Changes to a minibinder against the DNA utilization protein GntX

The target was the bacterial DNA utilization protein GntX: MRWTALAFTHLAEILSPSRCAACDSLLDRRALLCAICASTVLRWSGDGNPLAFGHYGGALSSALLRLKYGNRPDLGAALGQLLVPVVLAHLTPRDVDLVIPVPVPYDRLVQRGYNQSALIGRPLASALMARLETRALARKDGSVRQAGLNRSDRLKNLQGAFVLRAPKRVRGKRVVLVDDVRTTGATLQACEDLLLKGGADVVATAVVARTELFES

The starting binder was: MERMVELFEKIAKQTGLEELFEKFKKVVDRIEEQANSKGGIVDHQDIGKMIGYLQKAMIEFKENKEVLKELGLIEDAKELSKLTLELLEELD

A model of the two together, with the target as the first chain:
């Protein structure tokens, strides 16, 4: 096992050298980010609702945009690994039953080829000794652009945009809800409300990055 | 985008954030050049930098809210924040 894992890691670096997740520069050692890009990452140090690795911006936002729009699904596991220590600082393995990613609309799943939040959630599920549950929540197709809506109207619209397809999968389960970025929290709130309605215990929410906004 | 630049510049000139604004303006200009060029593909690194400068501005506004109030800039900061949210939603 250890010999095979070490040999595989070395071969992967020889055949496909590591590149910075943000700027794509070659790395001379195993890392997610080059030193310059790493220096632009601001770690999150505020409250844990949601748990977060860092502030959205700099290299972290660059990597997340490449994951979402740059056809780089390989970055999902790497970014999820950043979030693992944050989650383990607050949760004990085997005290979580499910990791549930925020779903994407079917048309975006077809276009992009993956759900980025599911890719981020996979290392979390592994570290927590939990199952990654990707089919209990779904996003309805035909999403309407929400520009111009206030926060209350946006929350109501988002609550209608998600569905709990399999309540039995989540009833009585301790759940971590995961997404890539939290902006206002409306999406996480909508998904959490549905899981609660289905009888789940949402023990944490987690994101790679949180945004800062100025409100009165 | 023009309104965001105007608001950020106005606030930055009165609050000592000119260096941050200049970095933001440079990257916005580069994004606009990319968008108008052959192919119209914008570099994700430049989008990331633009977002990062806006996020630093939001942090500064939160930490210096009383100064913004004294300068009469609270509503301008709120509007810049609203436009930032709209940008982030377009990227979502």
């Amino acid at each position: 096992m250890r010999w095979t894992a070490l040999a595989f890691t070395h071969l992967a670096e020889i055949l496909s050298p590591s590149r910075c997740a943000a700027c794509d520069s070659l790395l001379d050692r195993r890392a997610l980010l080059c030193a310059i890009c790493a220096s632009t990452v601001l770690r999150w140090s505020g409250d844990g609702n949601p748990l977060a690795f860092g502030h959205y911006g700099g290299a972290l936002s660059s990597a997340l945009l490449r994951l979402k729009y740059g056809n780089r699904p390989d970055l999902g596991a790497a970014l999820g690994q950043l979030l693992v220590p944050v989650v383990l600082a607050h949760l004990t393995p085997r005290d979580v039953d499910l990791v549930i990613p925020v779903p994407v609309p079917y048309d975006r799943l077809v276009q992009r080829g993956y759900n980025q939040s599911a890719l981020i959630g996979r290392p979390l599920a592994s570290a927590l000794m939990a199952r990654l549950e990707t089919r209990a929540l779904a996003r309805k197709d035909g999403s309407v652009r929400q520009a111009g809506l206030n926060r209350s109207d946006r929350l109501k619209n988002l609550q209608g945009a998600f569905v709990l397809r399999a309540p039995k999968r989540v009833r009585g389960k301790r759940v971590v809800l995961v997404d890539d970025v939290r902006t206002t929290g409306a999406t996480l709130q909508a998904c959490e409300d549905l899981l609660l309605k289905g009888g789940a215990d949402v023990v944490a929410t987690a994101v790679v990055a949180r945004t800062e906004l100025f409100e009165s | 985008m023009e309104r965001m630049v105007e608001l950020f510049e106005k606030i930055a000139k009165q609050t000592g954030l000119e260096e941050l604004f200049e970095k933001f303006k440079k990257v916005v200009d580069r994004i606009e050049e990319q968008a108008n060029s052959k192919g119209g593909i914008v570099d994700h690194q430049d989008i990331g930098k633009m977002i990062g400068y806006l996020q630093k501005a939001m942090i500064e506004f939160k930490e210096n809210k009383e100064v913004l109030k004294e300068l009469g800039l609270i509503e301008d900061a709120k509007e810049l924040s609203k436009l930032t949210l709209e940008l982030l939603e377009e990227l979502d």

All structures and binding outcomes here were computed, not measured in the lab.

Candidate 1. The changes were I59→V + I74→M + L85→F. In the binder, I59 on helix 3 lay against target E212, while on helix 4, I74 touched target F214 and L85 touched target T184 and L213. This binder was predicted to underperform the incumbent, the best design so far, which was still the starting sequence. No reliable bound arrangement emerged. The larger phenylalanine may have crowded its site, but the three changes could not be separated.

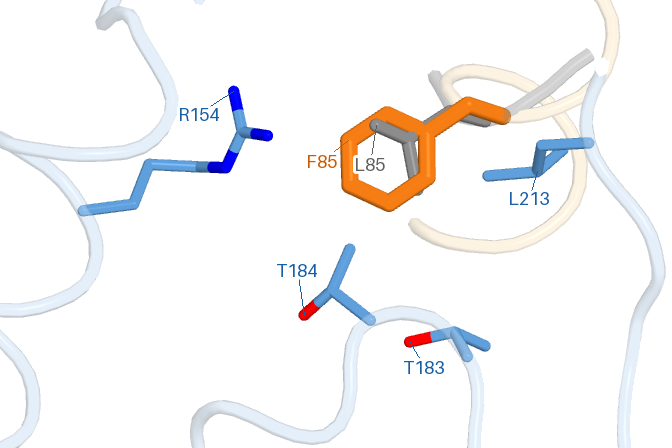
L85→F near target R154, T183, T184 and L213, with the old side chain gray, the new one orange and target residues blue. Dashes in these pictures mark polar contacts in a single prediction; the text counts only contacts that most of the models share.

Candidate 2. The change was L88→I on binder helix 4, where leucine rested on target Y56, T183 and T211. Predicted target engagement was comparable to the incumbent's, so the incumbent stayed. I88 kept Y56 and T211, binder L85 took over T183, and binder M58 lost target L213. Either aliphatic shape seemed able to cover the tyrosine.

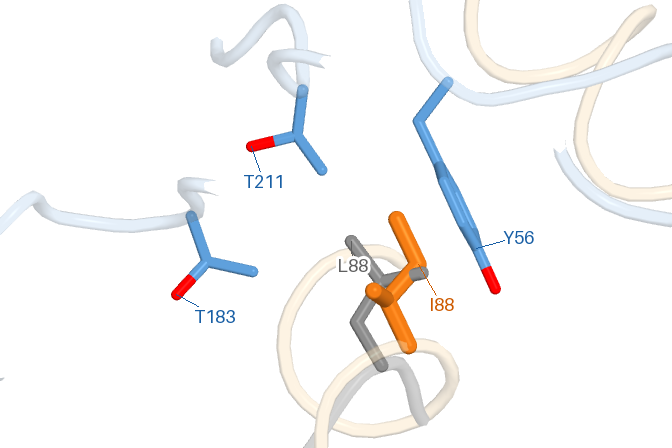
L88→I beside target Y56, T183 and T211.

Candidate 3. The changes were H44→D + K62→L + E89→Q. Binder H44, on helix 3, nestled against target L65, R66 and Y69, while binder K62 and E89 formed salt bridges with target E212 and R154, respectively. All told, the variant was predicted to bind far more weakly and was dropped. The complex could not be modelled with confidence. Losing two charge pairs and placing a carboxylate beside a leucine were both plausible costs.

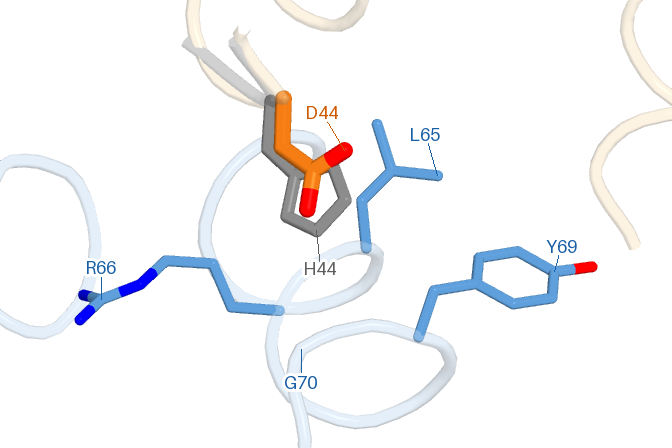
H44→D laid onto the earlier design's pose, with target L65, R66, Y69 and G70.

Candidate 4. The changes were M58→H + L91→I. Binder M58, on helix 3, touched target E212 and L213, and L91, ending helix 4, hydrogen-bonded through its backbone to target Y69. This binder was predicted to match the incumbent and was not kept. H58 retained L213 and hydrogen-bonded to the backbone of target F214, while I91 preserved the Y69 bond. Binder K62, S81 and T84 gained contacts along target E212 to E215, as binder I59, I74 and S81 lost packing there. The gains and losses apparently cancelled.

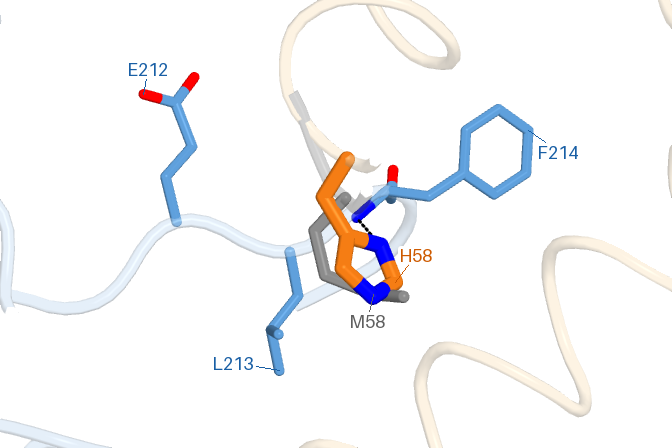
M58→H beside target E212, L213 and F214.

Candidate 5. The changes were I51→L + S81→F. Binder I51, on helix 3, sat against target Y56 and G57, and S81, on helix 4, touched target F214 and hydrogen-bonded to its backbone. Computed engagement fell far below the incumbent's, and the pair was discarded. The binder's placement became uncertain. Phenylalanine lacks the serine hydroxyl and needs much more room, which might explain the loss, although L51 could have contributed.

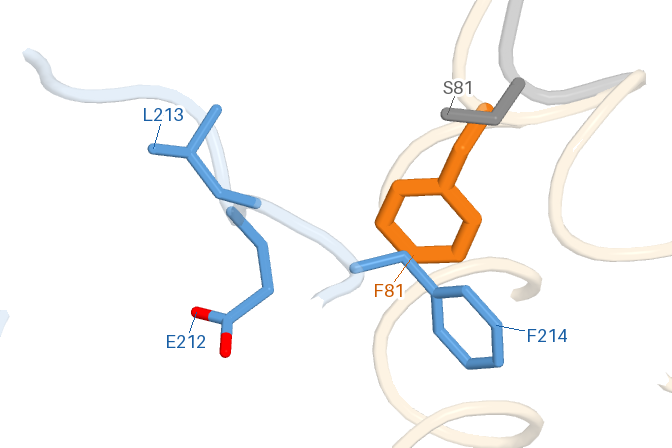
S81→F beside target E212, L213 and F214.

Candidate 6. The changes were H44→Q + E89→N + L91→F. Binder H44 had lain against target L65, R66 and Y69, E89 had paired with target R154, and the L91 backbone had bonded to target Y69. Overall, the variant was expected to bind more weakly, so the incumbent stood. There was no dependable pose to inspect. Removing the ring at 44, removing the charge at 89 or adding bulk at 91 could each have mattered.

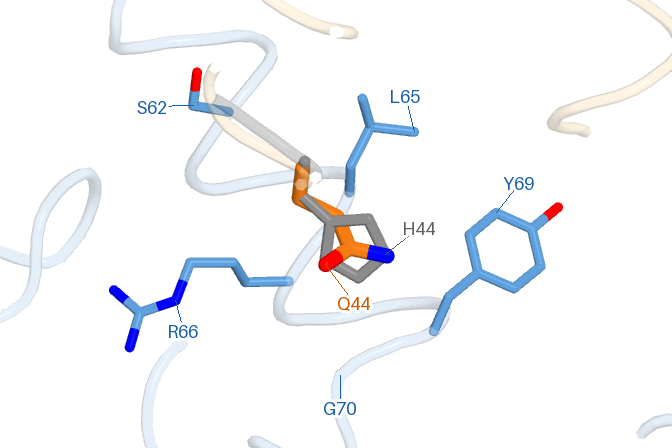
H44→Q among target S62, L65, R66, Y69 and G70.

Candidate 7. The change was G48→Y on binder helix 3, where the glycine made a backbone-to-backbone hydrogen bond with target G58. The binder with G48→Y was predicted to underperform the incumbent by a wide margin and was rejected. It found no convincing position on the target. Glycine lets two main chains approach closely, and a tyrosine probably left too little room for that approach.

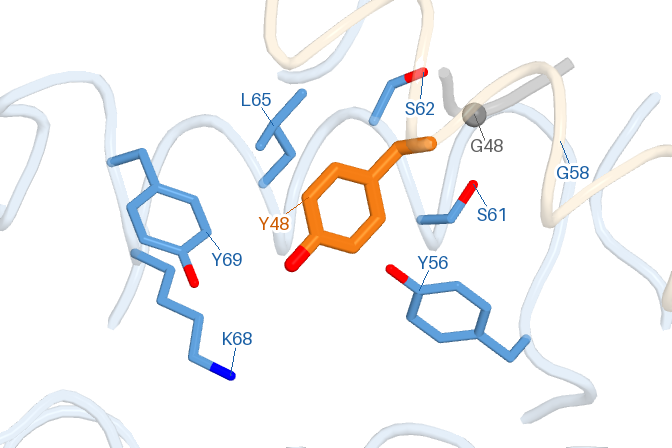
G48→Y with target Y56, G58, S61, S62, L65, K68 and Y69.

Candidate 8. The change was L91→I alone, at the binder position whose backbone bonded to target Y69. Modelled engagement was comparable to the incumbent's, and the change was not carried forward. I91 held that bond and added a contact with target L65, while binder D92 lost its backbone bond to target R108. A main-chain interaction would be expected to survive such a conservative swap.

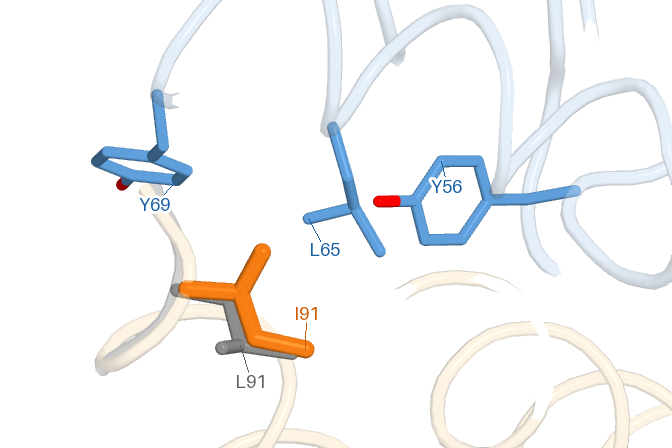
L91→I beside target Y56, L65 and Y69.

Candidate 9. The changes were H44→D + Q45→K + D92→Q. On binder helix 3, H44 touched target L65, R66 and Y69, and Q45 touched target C23. The binder's terminal D92 had a salt bridge to target K68 and backbone bonds to target Y69 and R108. Taken together, the changes were predicted to weaken binding and were set aside. No trustworthy complex resulted. This was the third losing candidate with a polar, nonaromatic residue at 44, which suggested a preference for a ring, though none had tested that position alone.

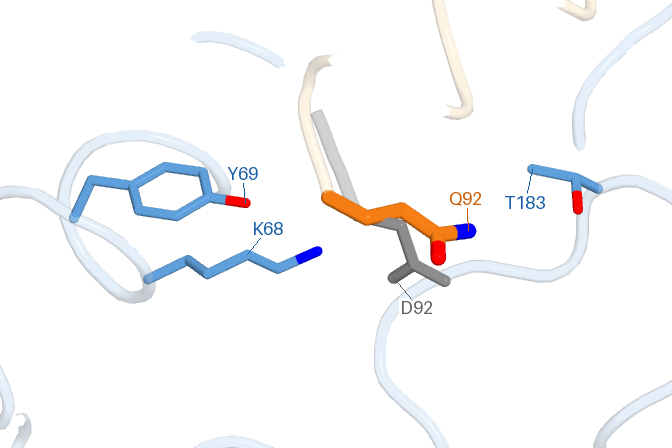
D92→Q near target K68, Y69 and T183.

Candidate 10. The changes were E60→F + V67→T, both on binder helix 3, where neither original residue touched the target consistently. This binder was predicted to outbind the incumbent and replaced it. F60 and T67 also made no lasting target contact, and binder D92 lost its backbone bond to target R108. The contacts did not explain the gain. An effect on the binder's own helix packing was possible.

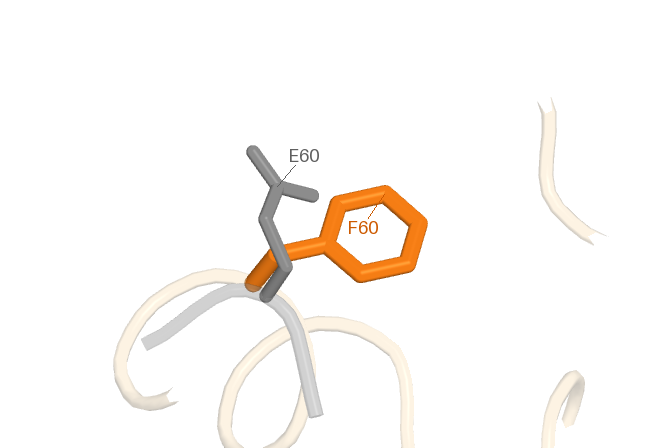
E60→F, with no target residue close enough to be drawn.

Candidate 11. The changes were K65→E + A77→W. In the new incumbent, K65 on helix 3 touched target F214 and E215 and formed a salt bridge with the latter, while A77 on helix 4 also touched F214. Predicted engagement was reduced, and the incumbent remained. E65 made no stable target contact. W77 still met F214, but binder F61 lost that ring and binder M58 lost target L213, although binder L88 gained target T183. The glutamate may have been repelled by E215, or the tryptophan may have disturbed the packing around F214.

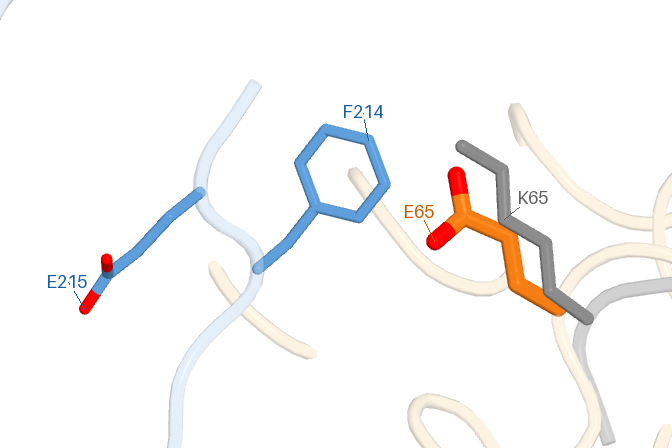
K65→E near target F214 and E215.

Candidate 12. The changes were L88→E + E89→D on binder helix 4. L88 lay on target Y56 and T211, whereas E89 had no persistent target partner in this incumbent. In sum, the variant was computed to bind much more weakly and was dropped. Its binding mode was unresolved. Since isoleucine had been tolerated at 88, burying a charge against the tyrosine was the likelier cause, though D89 was not tested separately.

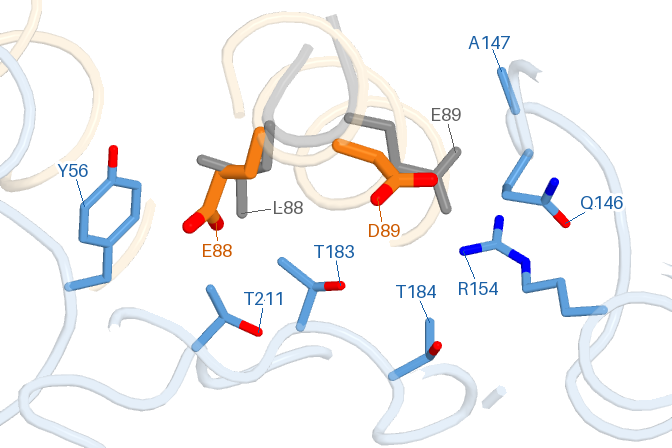
L88→E + E89→D laid onto the earlier design's pose, with target Y56, Q146, A147, R154, T183, T184 and T211.

Candidate 13. The changes were F61→A + A77→H + E89→Q. Binder F61 and A77 met target F214 from helices 3 and 4, respectively, and E89 lacked a regular contact. This binder was predicted to underperform the incumbent and was not kept. A61 and H77 both still reached F214, and Q89 only grazed target R154. Swapping a large hydrophobe for alanine and adding a polar neighbor probably made a poorer pocket for F214, even though the contacts persisted.

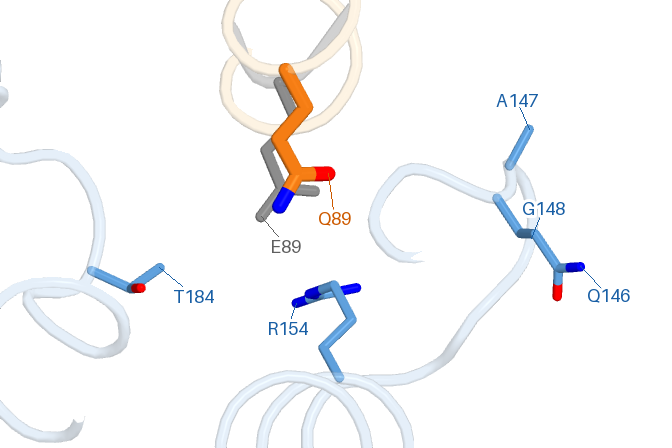
E89→Q near target Q146, A147, G148, R154 and T184.

Candidate 14. The change was H44→F. The binder's histidine sat against target L65, R66 and Y69, with its backbone hydrogen-bonded to target S62. Modelled engagement improved, and this candidate became the incumbent. F44 kept all the same partners. A more hydrophobic ring presumably suited the leucine, the tyrosine and the aliphatic stretch of the arginine better, a reading consistent with the losses in candidates carrying aspartate or glutamine here.

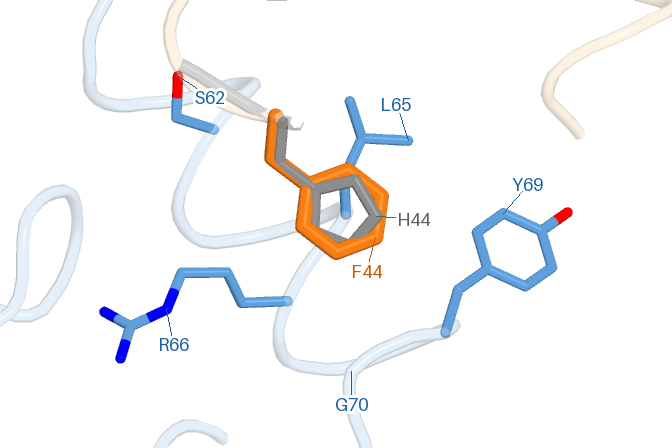
H44→F among target S62, L65, R66, Y69 and G70.

Candidate 15. The changes were K49→D + K82→R + L88→I. Binder K49, on helix 3, just brushed target G58. On helix 4, K82 had no consistent contact, and L88 touched target Y56, T183 and T211. All told, the variant was predicted to bind no differently, so the incumbent held. D49 still skimmed G58, R82 found no partner, and I88 kept Y56 and T211. Binder D92 came near the like-charged target D180. Positions 49 and 82 seemed too peripheral to matter much.

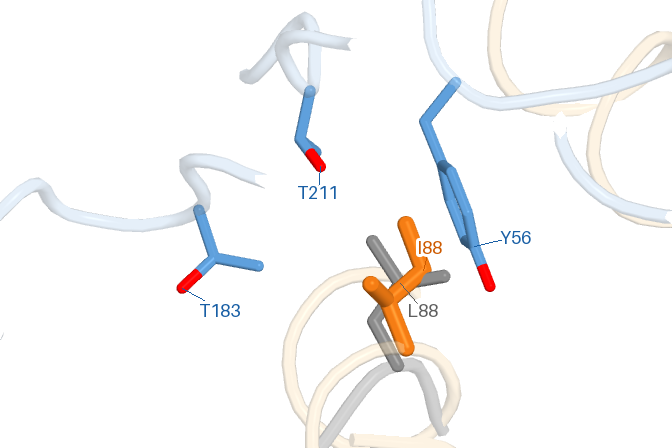
L88→I with target Y56, T183 and T211.

Candidate 16. The changes were K56→R + L88→I + D92→Q. Binder K56, on helix 3, had no lasting target contact, L88 touched target Y56, T183 and T211, and D92 had a salt bridge to target K68 and a backbone bond to target Y69. This binder was predicted to outbind the incumbent, and all three changes were carried forward.

R56 lightly touched target L42, and I88 kept Y56 and T211. Q92 hydrogen-bonded to target Y56 and K68, made backbone bonds to target K68 and Y69, and rested on target V181. Binder K62 gained packing on target E212, while binder M58 lost target L213. An uncharged amide may have suited a site holding both K68 and D180. Still, Q92 was never isolated, and it had also appeared in candidate 9, whose other changes may have masked any benefit.

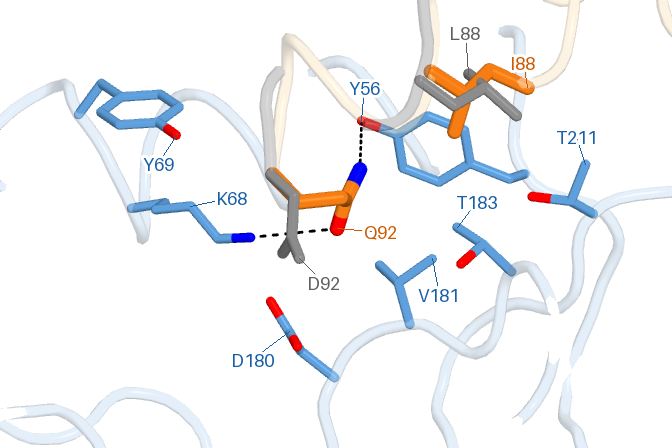
L88→I + D92→Q with target Y56, K68, Y69, D180, V181, T183 and T211.

Candidate 17. The changes were K49→R + K65→V + Q92→R. Binder K49 grazed target G58, K65 touched target F214, and Q92 bonded to target Y56, K68 and Y69 while resting on target V181. Predicted engagement was lower than the incumbent's, and the changes were discarded. R49 lost G58, and V65 still touched F214. R92 kept the Y69 bond, formed salt bridges with target D179 and D180 and bonded to the V181 backbone, but gave up Y56 and K68. Binder L91 gained a backbone bond to K68. The new charge pairs apparently did not offset the lost glutamine bonds, the shorter side chain at 65, or both.

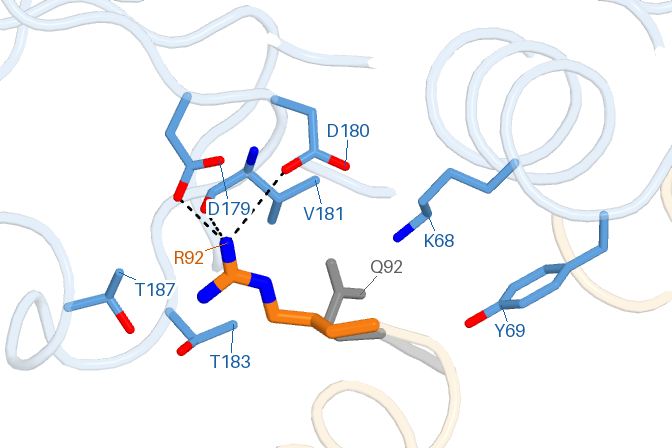
Q92→R with target K68, Y69, D179, D180, V181, T183 and T187.

Candidate 16 was the best design overall. It carried H44→F + K56→R + E60→F + V67→T + L88→I + D92→Q and was predicted to bind far better than the start, with a confidently modelled interface. Its sequence was: MERMVELFEKIAKQTGLEELFEKFKKVVDRIEEQANSKGGIVDFQDIGKMIGYLQRAMIFFKENKETLKELGLIEDAKELSKLTLELIEELQ

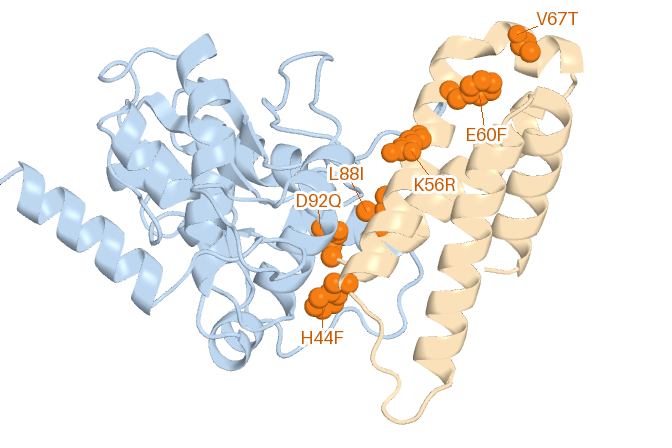
The final complex, with the target pale blue, the binder pale orange and side chains that differ from the start as orange spheres.

The predictions favored an interface carried by binder helices 3 and 4 and the terminal residue. The clearest preferences, each resting on a single change, were phenylalanine at 44, against target L65 and R66, and glycine rather than tyrosine at 48, against target G58. Binder I51 and either leucine or isoleucine at 88 covered target Y56, while L85 met target T184 and L213. Target F214 was enclosed by binder F61, K65, L68, I74, A77, K78 and S81, where the predictions favored keeping the large ring at 61 and small residues at 77 and 81.

Polar contacts completed the final model, with binder Q55 and K62 engaging target E212, and binder E86 and E89 pairing with target R151. The best design had an uncharged, hydrogen-bonding glutamine at 92, while F60 and T67 brought a joint predicted gain without direct contact. Above all, the predictions argued against bulk at 48. More tentatively, because these changes came in combinations, they disfavored aspartate or glutamine at 44, acids at 65 or 88, large rings at 77, 81 or 85, and arginine at 92.